User: The target is a HEAT repeat protein from the PVC group of bacteria: MSQSHRKYEEIGEWSHEVVERALRDDDTEVLLRAVIGVSMHHDDWRYAQGLCVRLSTHHHFNVRGNAVLGFGHIARVHQQLDRATVQPIIEAALRDTNDYIRGHGHDAADDTAHFLGWSYDEKPVA
The starting design is a 71-residue minibinder: MVELSEKEKKLAKEVAEELGVPEEKVEAAYREVKSEVGSRPSFIRKLRATIDGVILDRKELEEIADRFFKQ

Here is the predicted structure of the unmutated complex.
């Protein structure tokens, strides 16, 4: 719903049911926000990581970019990610031709380097 | 508590209005970085952590950080 006067609203928690329905329906608007909300607020980092991994190959570039940003949030909140699974995805994002995805690749690389100690070919500035 | 200058407070208000976010969130992010004697990258990370109701792309984050750290 479009508003002429935007109101700031924190991205809250997302129920498993809402997320799974959005995945089944390929509801891009919901997925764009849900991937971030799950990354920031879901208790199970493996579930959050799994969602980001799945959405990192989504057909919509904003969903892919938000999924990459989500890895950074998981790194900050949980200080855990499966490096072997996730680091290659972030590295691909850093090389992506899409500016939105590449930008969130930098965000995720910055956060995973800072919170998890990961190293990249071009080190994020501390 | 680290105090912000009037210039810094005015800048935080301007940024918050441009983004449509509470002024307090921008101020809090900057105050924390200033109290840690942090740098531009630390501020970018703090903004990402603190402002969660609007998804800022990297370019926006860098432009905002430059306004605080290049003036």
């Amino acid at each position: 719903m479009s508003q002429s006067h935007r109101k700031y609203e924190e991205i809250g928690e997302w129920s498993h049911e809402v997320v799974e329905r959005a995945l089944r329906d390929d509801d891009t608007e919901v997925l764009l926000r849900a991937v971030i909300g799950v990354s920031m607020h879901h208790d199970d980092w493996r579930y959050a990581q799994g969602l980001c991994v799945r959405l990192s190959t989504h057909h919509h570039f904003n969903v892919r970019g938000n999924a990459v940003l989500g890895f950074g949030h998981i790194a900050r909140v949980h200080q855990q990610l499966d490096r072997a699974t996730v680091q290659p995805i972030i590295e691909a994002a850093l090389r992506d031709t899409n500016d939105y995805i590449r930008g969130h690749g930098h965000d995720a690389a910055d956060d995973t380097a800072h919170f998890l100690g990961w190293s990249y070919d071009e080190k994020p500035v501390a | 508590m680290v105090e912000l200058s009037e210039k810094e407070k005015k800048l935080a208000k301007e940024v918050a209005e441009e983004l449509g976010v509470p002024e307090e969130k921008v101020e809090a992010a900057y105050r924390e970085v200033k109290s840690e004697v942090g740098s531009r990258p630390s501020f970018i990370r703090k903004l990402r952590a603190t402002i969660d109701g609007v998804i800022l792309d990297r370019k926006e984050l860098e432009e905002i950080a430059d306004r605080f750290f290049k003036q």
Where do they meet?

Expert: The site spans the target's N-terminal loop around Tyr8, a hydrophobic patch at Ile11 and Ile36, and a helical surface carrying the acidic Asp107, Asp110 and Asp111. All complexes here are modeled, and the binding outcomes are predictions drawn from them, not measurements. Each variant is compared with its parent, the best design so far.

User: What does Ile55Gln do to the binder?

Expert: Predicted affinity is much lower. In the parent, Ile55 reaches from a binder loop to rest against target Ile11 and Ile36. With glutamine, the binder cannot be placed reliably, probably because a polar amide is a poor partner for those hydrocarbon side chains.

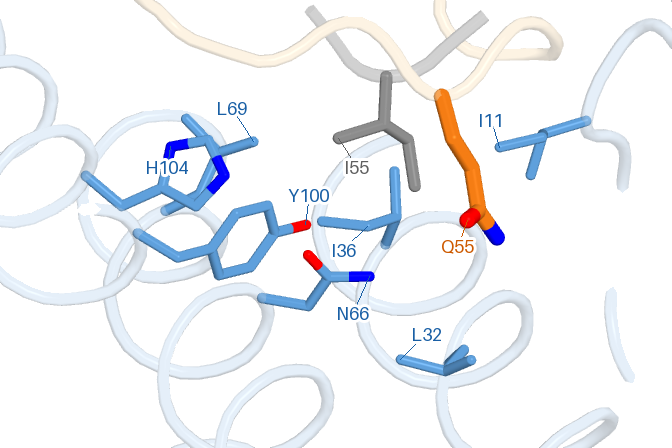
Ile55Gln near target Ile11 and Ile36, with the old side chain gray, the new one orange and target residues blue. Each close-up shows one of several predicted models, with close polar atoms joined by dashes; the text counts only contacts that most of the models share.

User: What about Ala49Leu?

Expert: The calculation strongly disfavors it. Ala49, in binder helix 3, lies against target Arg76, and the leucine variant has no dependable binding geometry. There may be room here for a methyl group and little more.

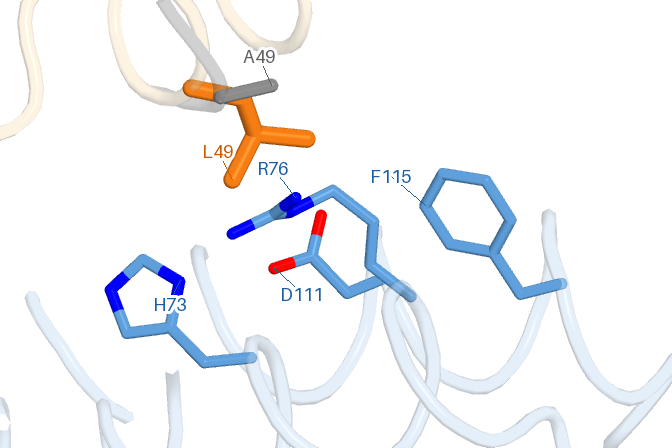
Ala49Leu with target His73, Arg76, Asp111 and Phe115.

User: And Arg45Asn?

Expert: Predicted binding is greatly reduced. From helix 3, binder Arg45 lies along target Asp110 and His114, forming a salt bridge to the first and a hydrogen bond to the second. No convincing complex emerges with asparagine, which is neutral and presumably too short to take over.

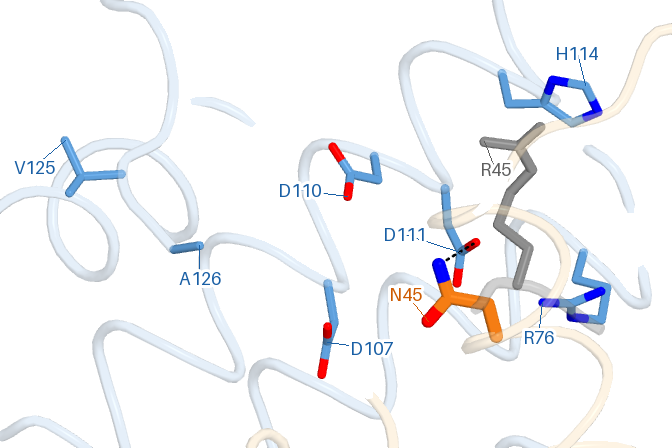
Arg45Asn among target residues including Asp110 and His114.

User: How do Val21Ala and Asp57Thr fare together?

Expert: Predicted affinity is higher, and this variant becomes the parent. Both positions are in binder loops. Ala21 keeps valine's contact with target Tyr8, while Thr57 settles against target Tyr100, where aspartate only grazes target His104. Binder Lys25 also trades its packing against Tyr8 for a hydrogen bond to it. A neutral threonine may suit an aromatic neighbor better than a carboxylate does, but neither change is tested alone, so the credit stays with the pair.

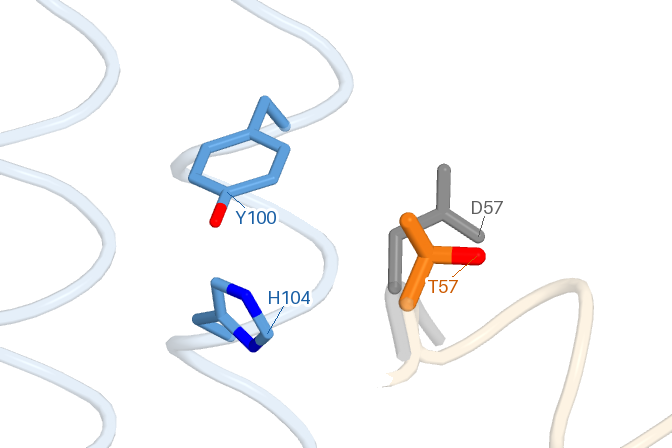
Asp57Thr with target Tyr100 and His104.

User: What happens with Pro41Leu?

Expert: This change is expected to enhance affinity. Pro41, in binder helix 3, has no lasting contact with the target, whereas leucine reaches target Asp110 and Ala126. The longer side chain plausibly buries more surface at the edge of the site. Leu41 is carried forward with Ala21 and Thr57.

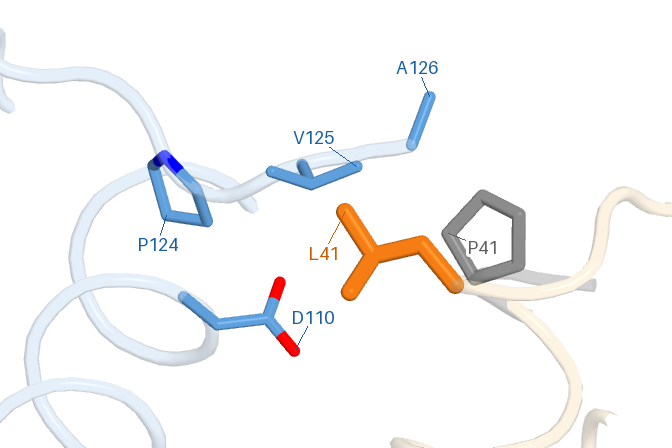
Pro41Leu with target Asp110, Pro124, Val125 and Ala126.

User: And Arg58Gly on that parent?

Expert: Predicted binding is sharply reduced. Arg58, in binder helix 4, lies across target Gly103, His106 and Asp107 and forms salt bridges with Asp107 and Asp110. The glycine variant has no trustworthy placement. Losing both charge and packing is the likely cause, and glycine may also loosen the helix.

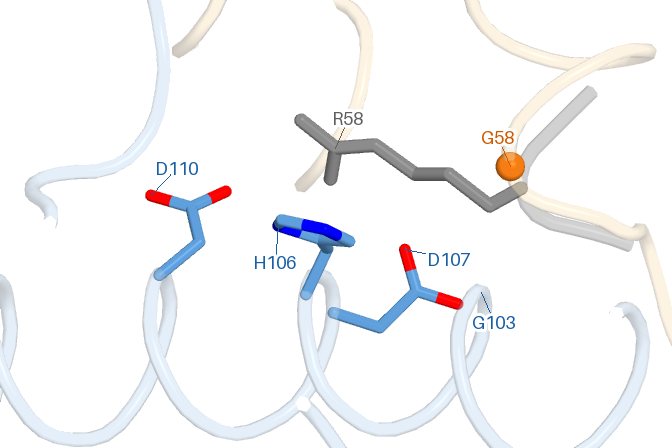
Arg58Gly overlaid on the parent's pose, with target Gly103, His106, Asp107 and Asp110.

User: What does Arg40Gln do?

Expert: Predicted affinity is lower. Arg40, in binder helix 3, only brushes target Ala126, and glutamine makes no persistent contact. So faint a contact does not explain the result, though a positive charge might help at a distance from the acidic surface.

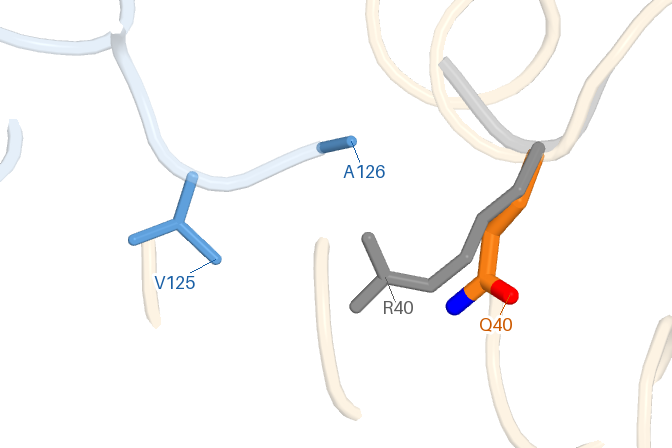
Arg40Gln with target Val125 and Ala126.

User: How about Leu41Trp?

Expert: It is heavily disfavored by the calculation. The parent's Leu41 fits against target Asp110 and Ala126, but with tryptophan the binder's position becomes uncertain. Since leucine does better than proline, this spot seems to welcome a medium-sized side chain, while a broad, rigid indole may be too much.

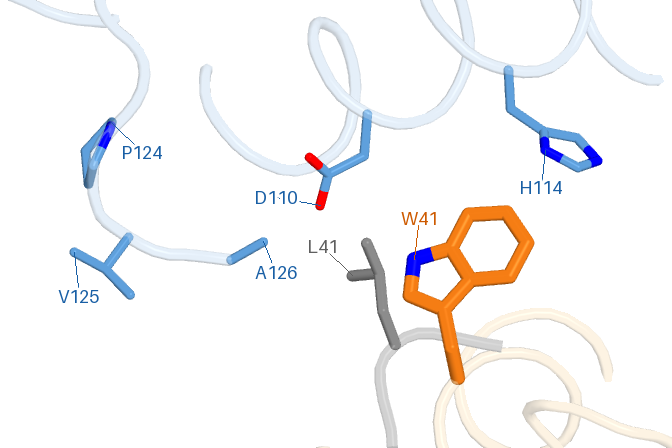
Leu41Trp near target Asp110, His114 and Ala126.

User: What comes of Arg58Tyr with Leu61Phe?

Expert: The pair is expected to reduce affinity greatly, and no reliable complex is found. In the parent's helix 4, Arg58 pairs with target Asp107 and Asp110, while Leu61 just skims Asp107. Tyrosine cannot form those salt bridges, which would fit the glycine result, but the added bulk of phenylalanine may also contribute.

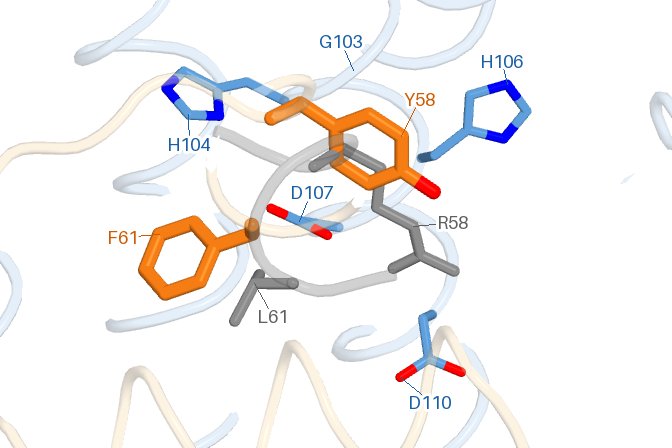
Arg58Tyr and Leu61Phe near target His106, Asp107 and Asp110.

User: And Glu36Asp with Gly53Phe?

Expert: Predicted affinity is far lower. Glu36, in binder helix 2, has no regular target partner, but the binder's loop residue Gly53 hydrogen-bonds through its backbone to target Tyr8 and the backbone of Glu9. The variant has no well-defined binding mode. Glycine may allow a close approach or a backbone shape that phenylalanine cannot, although the effects of the two changes are not separated.

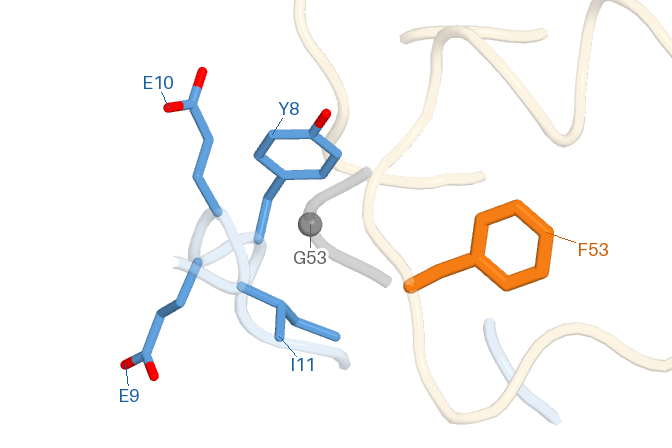
Gly53Phe superimposed on the parent's pose, with target Tyr8, Glu9, Glu10 and Ile11.

User: What is the prediction for Arg45Tyr?

Expert: The calculation strongly disfavors it. Binder Arg45 engages target Asp110 and His114, and with tyrosine the model settles on no credible arrangement. Both a small polar residue and a large aromatic one fare badly here, which suggests that arginine's charge and reach matter more than bulk or hydrogen bonding alone.

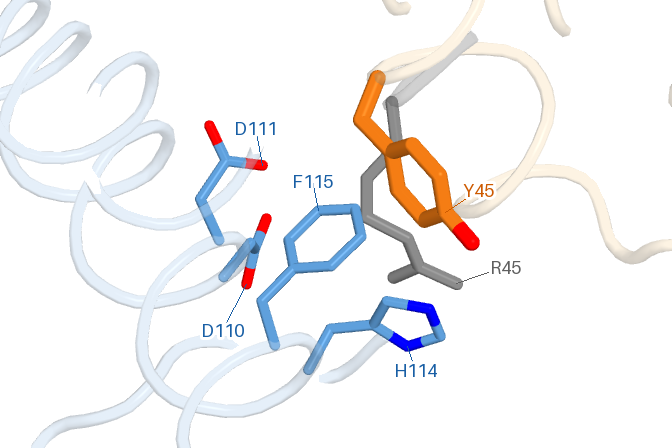
Arg45Tyr with target Asp110, Asp111, His114 and Phe115.

User: How does Lys25Ala with Leu41Val compare?

Expert: Predicted binding is much reduced. Lys25, in binder helix 2, has a hydrogen bond to target Tyr8 and a salt bridge to target Glu10, and alanine keeps neither. The shorter Val41 loses target Ala126 and hardly reaches Asp110.

Other contacts change too. Binder Arg45 leans on target Phe115 and no longer nestles against Asp110, and backbone hydrogen bonds are lost from binder Asp52 to target Ile11 and from binder Gly53 to target Tyr8. Both regions of the interface appear to loosen, but the share due to each change is unknown.

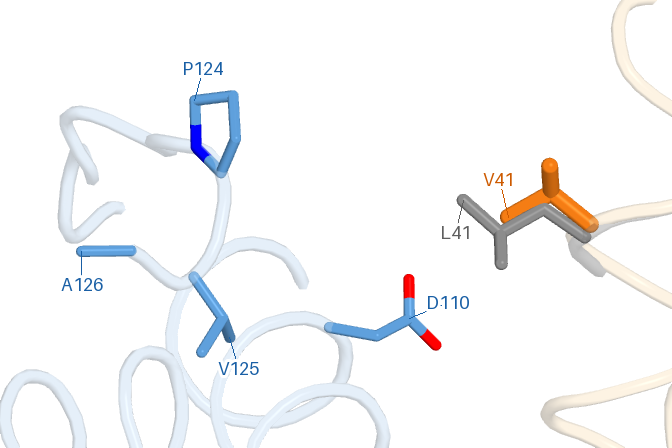
Leu41Val with target Asp110, Pro124, Val125 and Ala126.

User: What about Val37Asn with Ile55Gln?

Expert: Predicted affinity is much lower, and the binder shifts on the target. Its loop position 37 makes no sustained contact with either side chain. Gln55 leaves target Ile11 and Ile36 for a glancing contact with target Arg6 and Lys7. Binder Lys25 loses its salt bridge to target Glu10, and binder Arg45 loses both its packing and its salt bridge with target Asp110. Ile55Gln is strongly disfavored alone in the starting design, so it is the likelier cause.

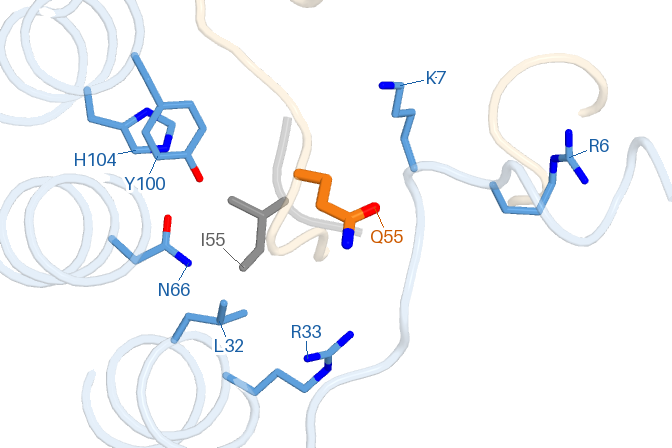
Ile55Gln among target residues including Arg6, Lys7 and Leu32.

User: What does Arg48His do?

Expert: It is expected to reduce affinity by a wide margin. Arg48 extends from binder helix 3 against target Leu69 and Asp107 and forms salt bridges with Asp107, Asp110 and Asp111. The histidine variant cannot be positioned with any certainty. Being shorter and mostly uncharged at neutral pH, histidine probably cannot span that acidic cluster or balance its charge.

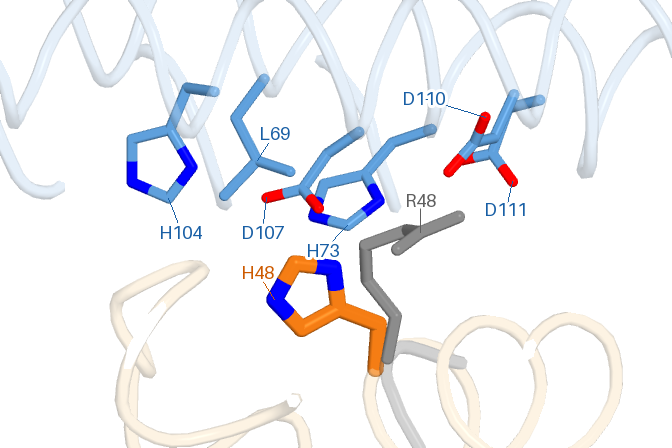
Arg48His near target Leu69, Asp107, Asp110 and Asp111.

User: And Lys25Asn with Arg58Ser?

Expert: Predicted binding is severely reduced, leaving no dependable model of the complex. Short, neutral side chains replace the binder's lysine that pairs with target Glu10 and its arginine that pairs with target Asp107 and Asp110. Lost charge pairing would fit the other variants at both positions, though this one isolates neither.

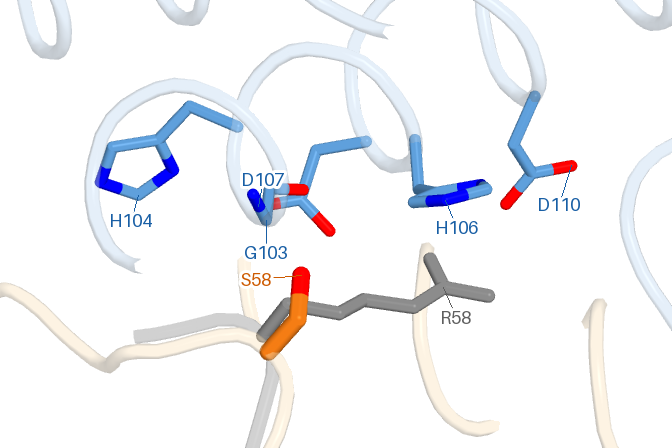
Arg58Ser overlaid on the parent's pose, near target His106, Asp107 and Asp110.

User: How do Gly20Ile and Arg40Met fare?

Expert: Together they are strongly disfavored by the calculation, and the bound arrangement is unresolved. In the parent, the loop residue Gly20 has only a marginal contact with target Tyr8, as Arg40 does with target Ala126. These contacts do not account for so large an effect. A branched isoleucine might strain the loop, and methionine, like glutamine, removes the charge at position 40.

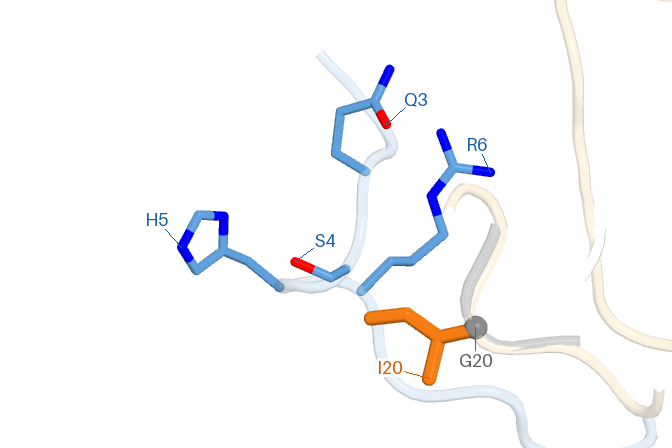
Gly20Ile superimposed on the parent's pose, with target Gln3, Ser4, His5 and Arg6.

User: What about Arg48Tyr?

Expert: Predicted affinity is far lower. Where binder Arg48 links target Asp107, Asp110 and Asp111, tyrosine yields no reliable placement. Its hydroxyl can donate a hydrogen bond, but, as with histidine, an uncharged ring seems a poor substitute for a flexible, positive side chain among carboxylates.

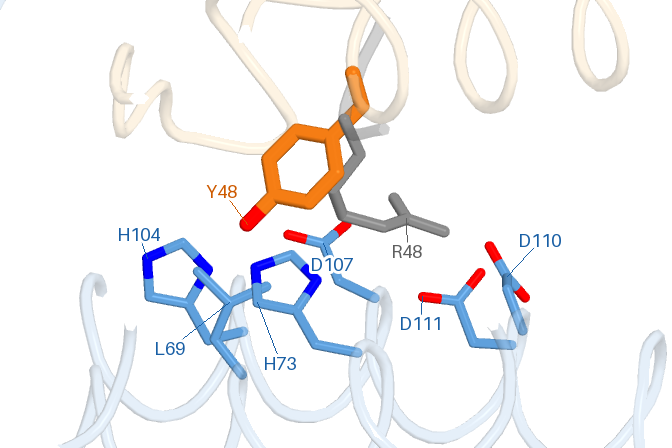
Arg48Tyr near target Leu69, Asp107, Asp110 and Asp111.

User: Which design comes out best overall?

Expert: The one carrying Val21Ala, Pro41Leu and Asp57Thr. Its predicted affinity is much higher than the starting design's, and its interface is modeled with confidence.
Its sequence is: MVELSEKEKKLAKEVAEELGAPEEKVEAAYREVKSEVGSRLSFIRKLRATIDGVILTRKELEEIADRFFKQ

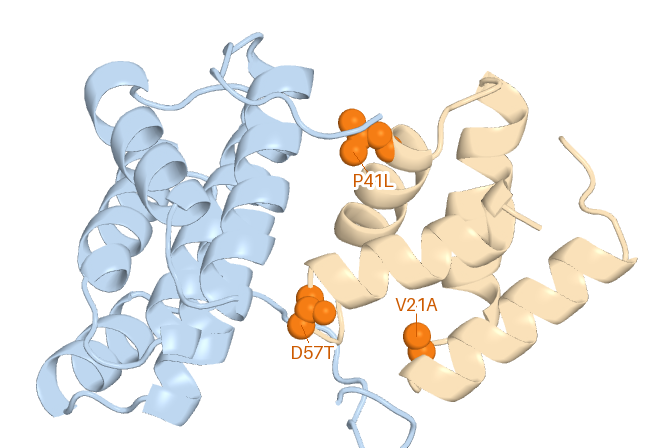
The whole final complex, with the target pale blue, the binder pale orange and the side chains from Val21Ala, Pro41Leu and Asp57Thr as orange spheres.

User: So what does this target want from a binder?

Expert: The predictions favor long, positive side chains facing the target's Asp107, Asp110 and Asp111, supplied by binder Arg45, Arg48 and Arg58. They also favor a hydrophobic binder Ile55 against target Ile11 and Ile36, a small Ala49 beside target Arg76, and a medium-sized Leu41 reaching target Ala126.

Along the target's N-terminal loop, the favored design keeps backbone hydrogen bonds from binder Asp52 and Gly53, and pairs its Lys25 with target Glu10. Support for those comes only from contacts and combined changes, just as binder Ala21 and Thr57 are favored only as a pair.

The predictions argue against neutralizing the binder's interface arginines, including the peripheral Arg40, against putting a polar residue at 55, and against adding bulk at 49, beyond leucine at 41, or probably at Gly53.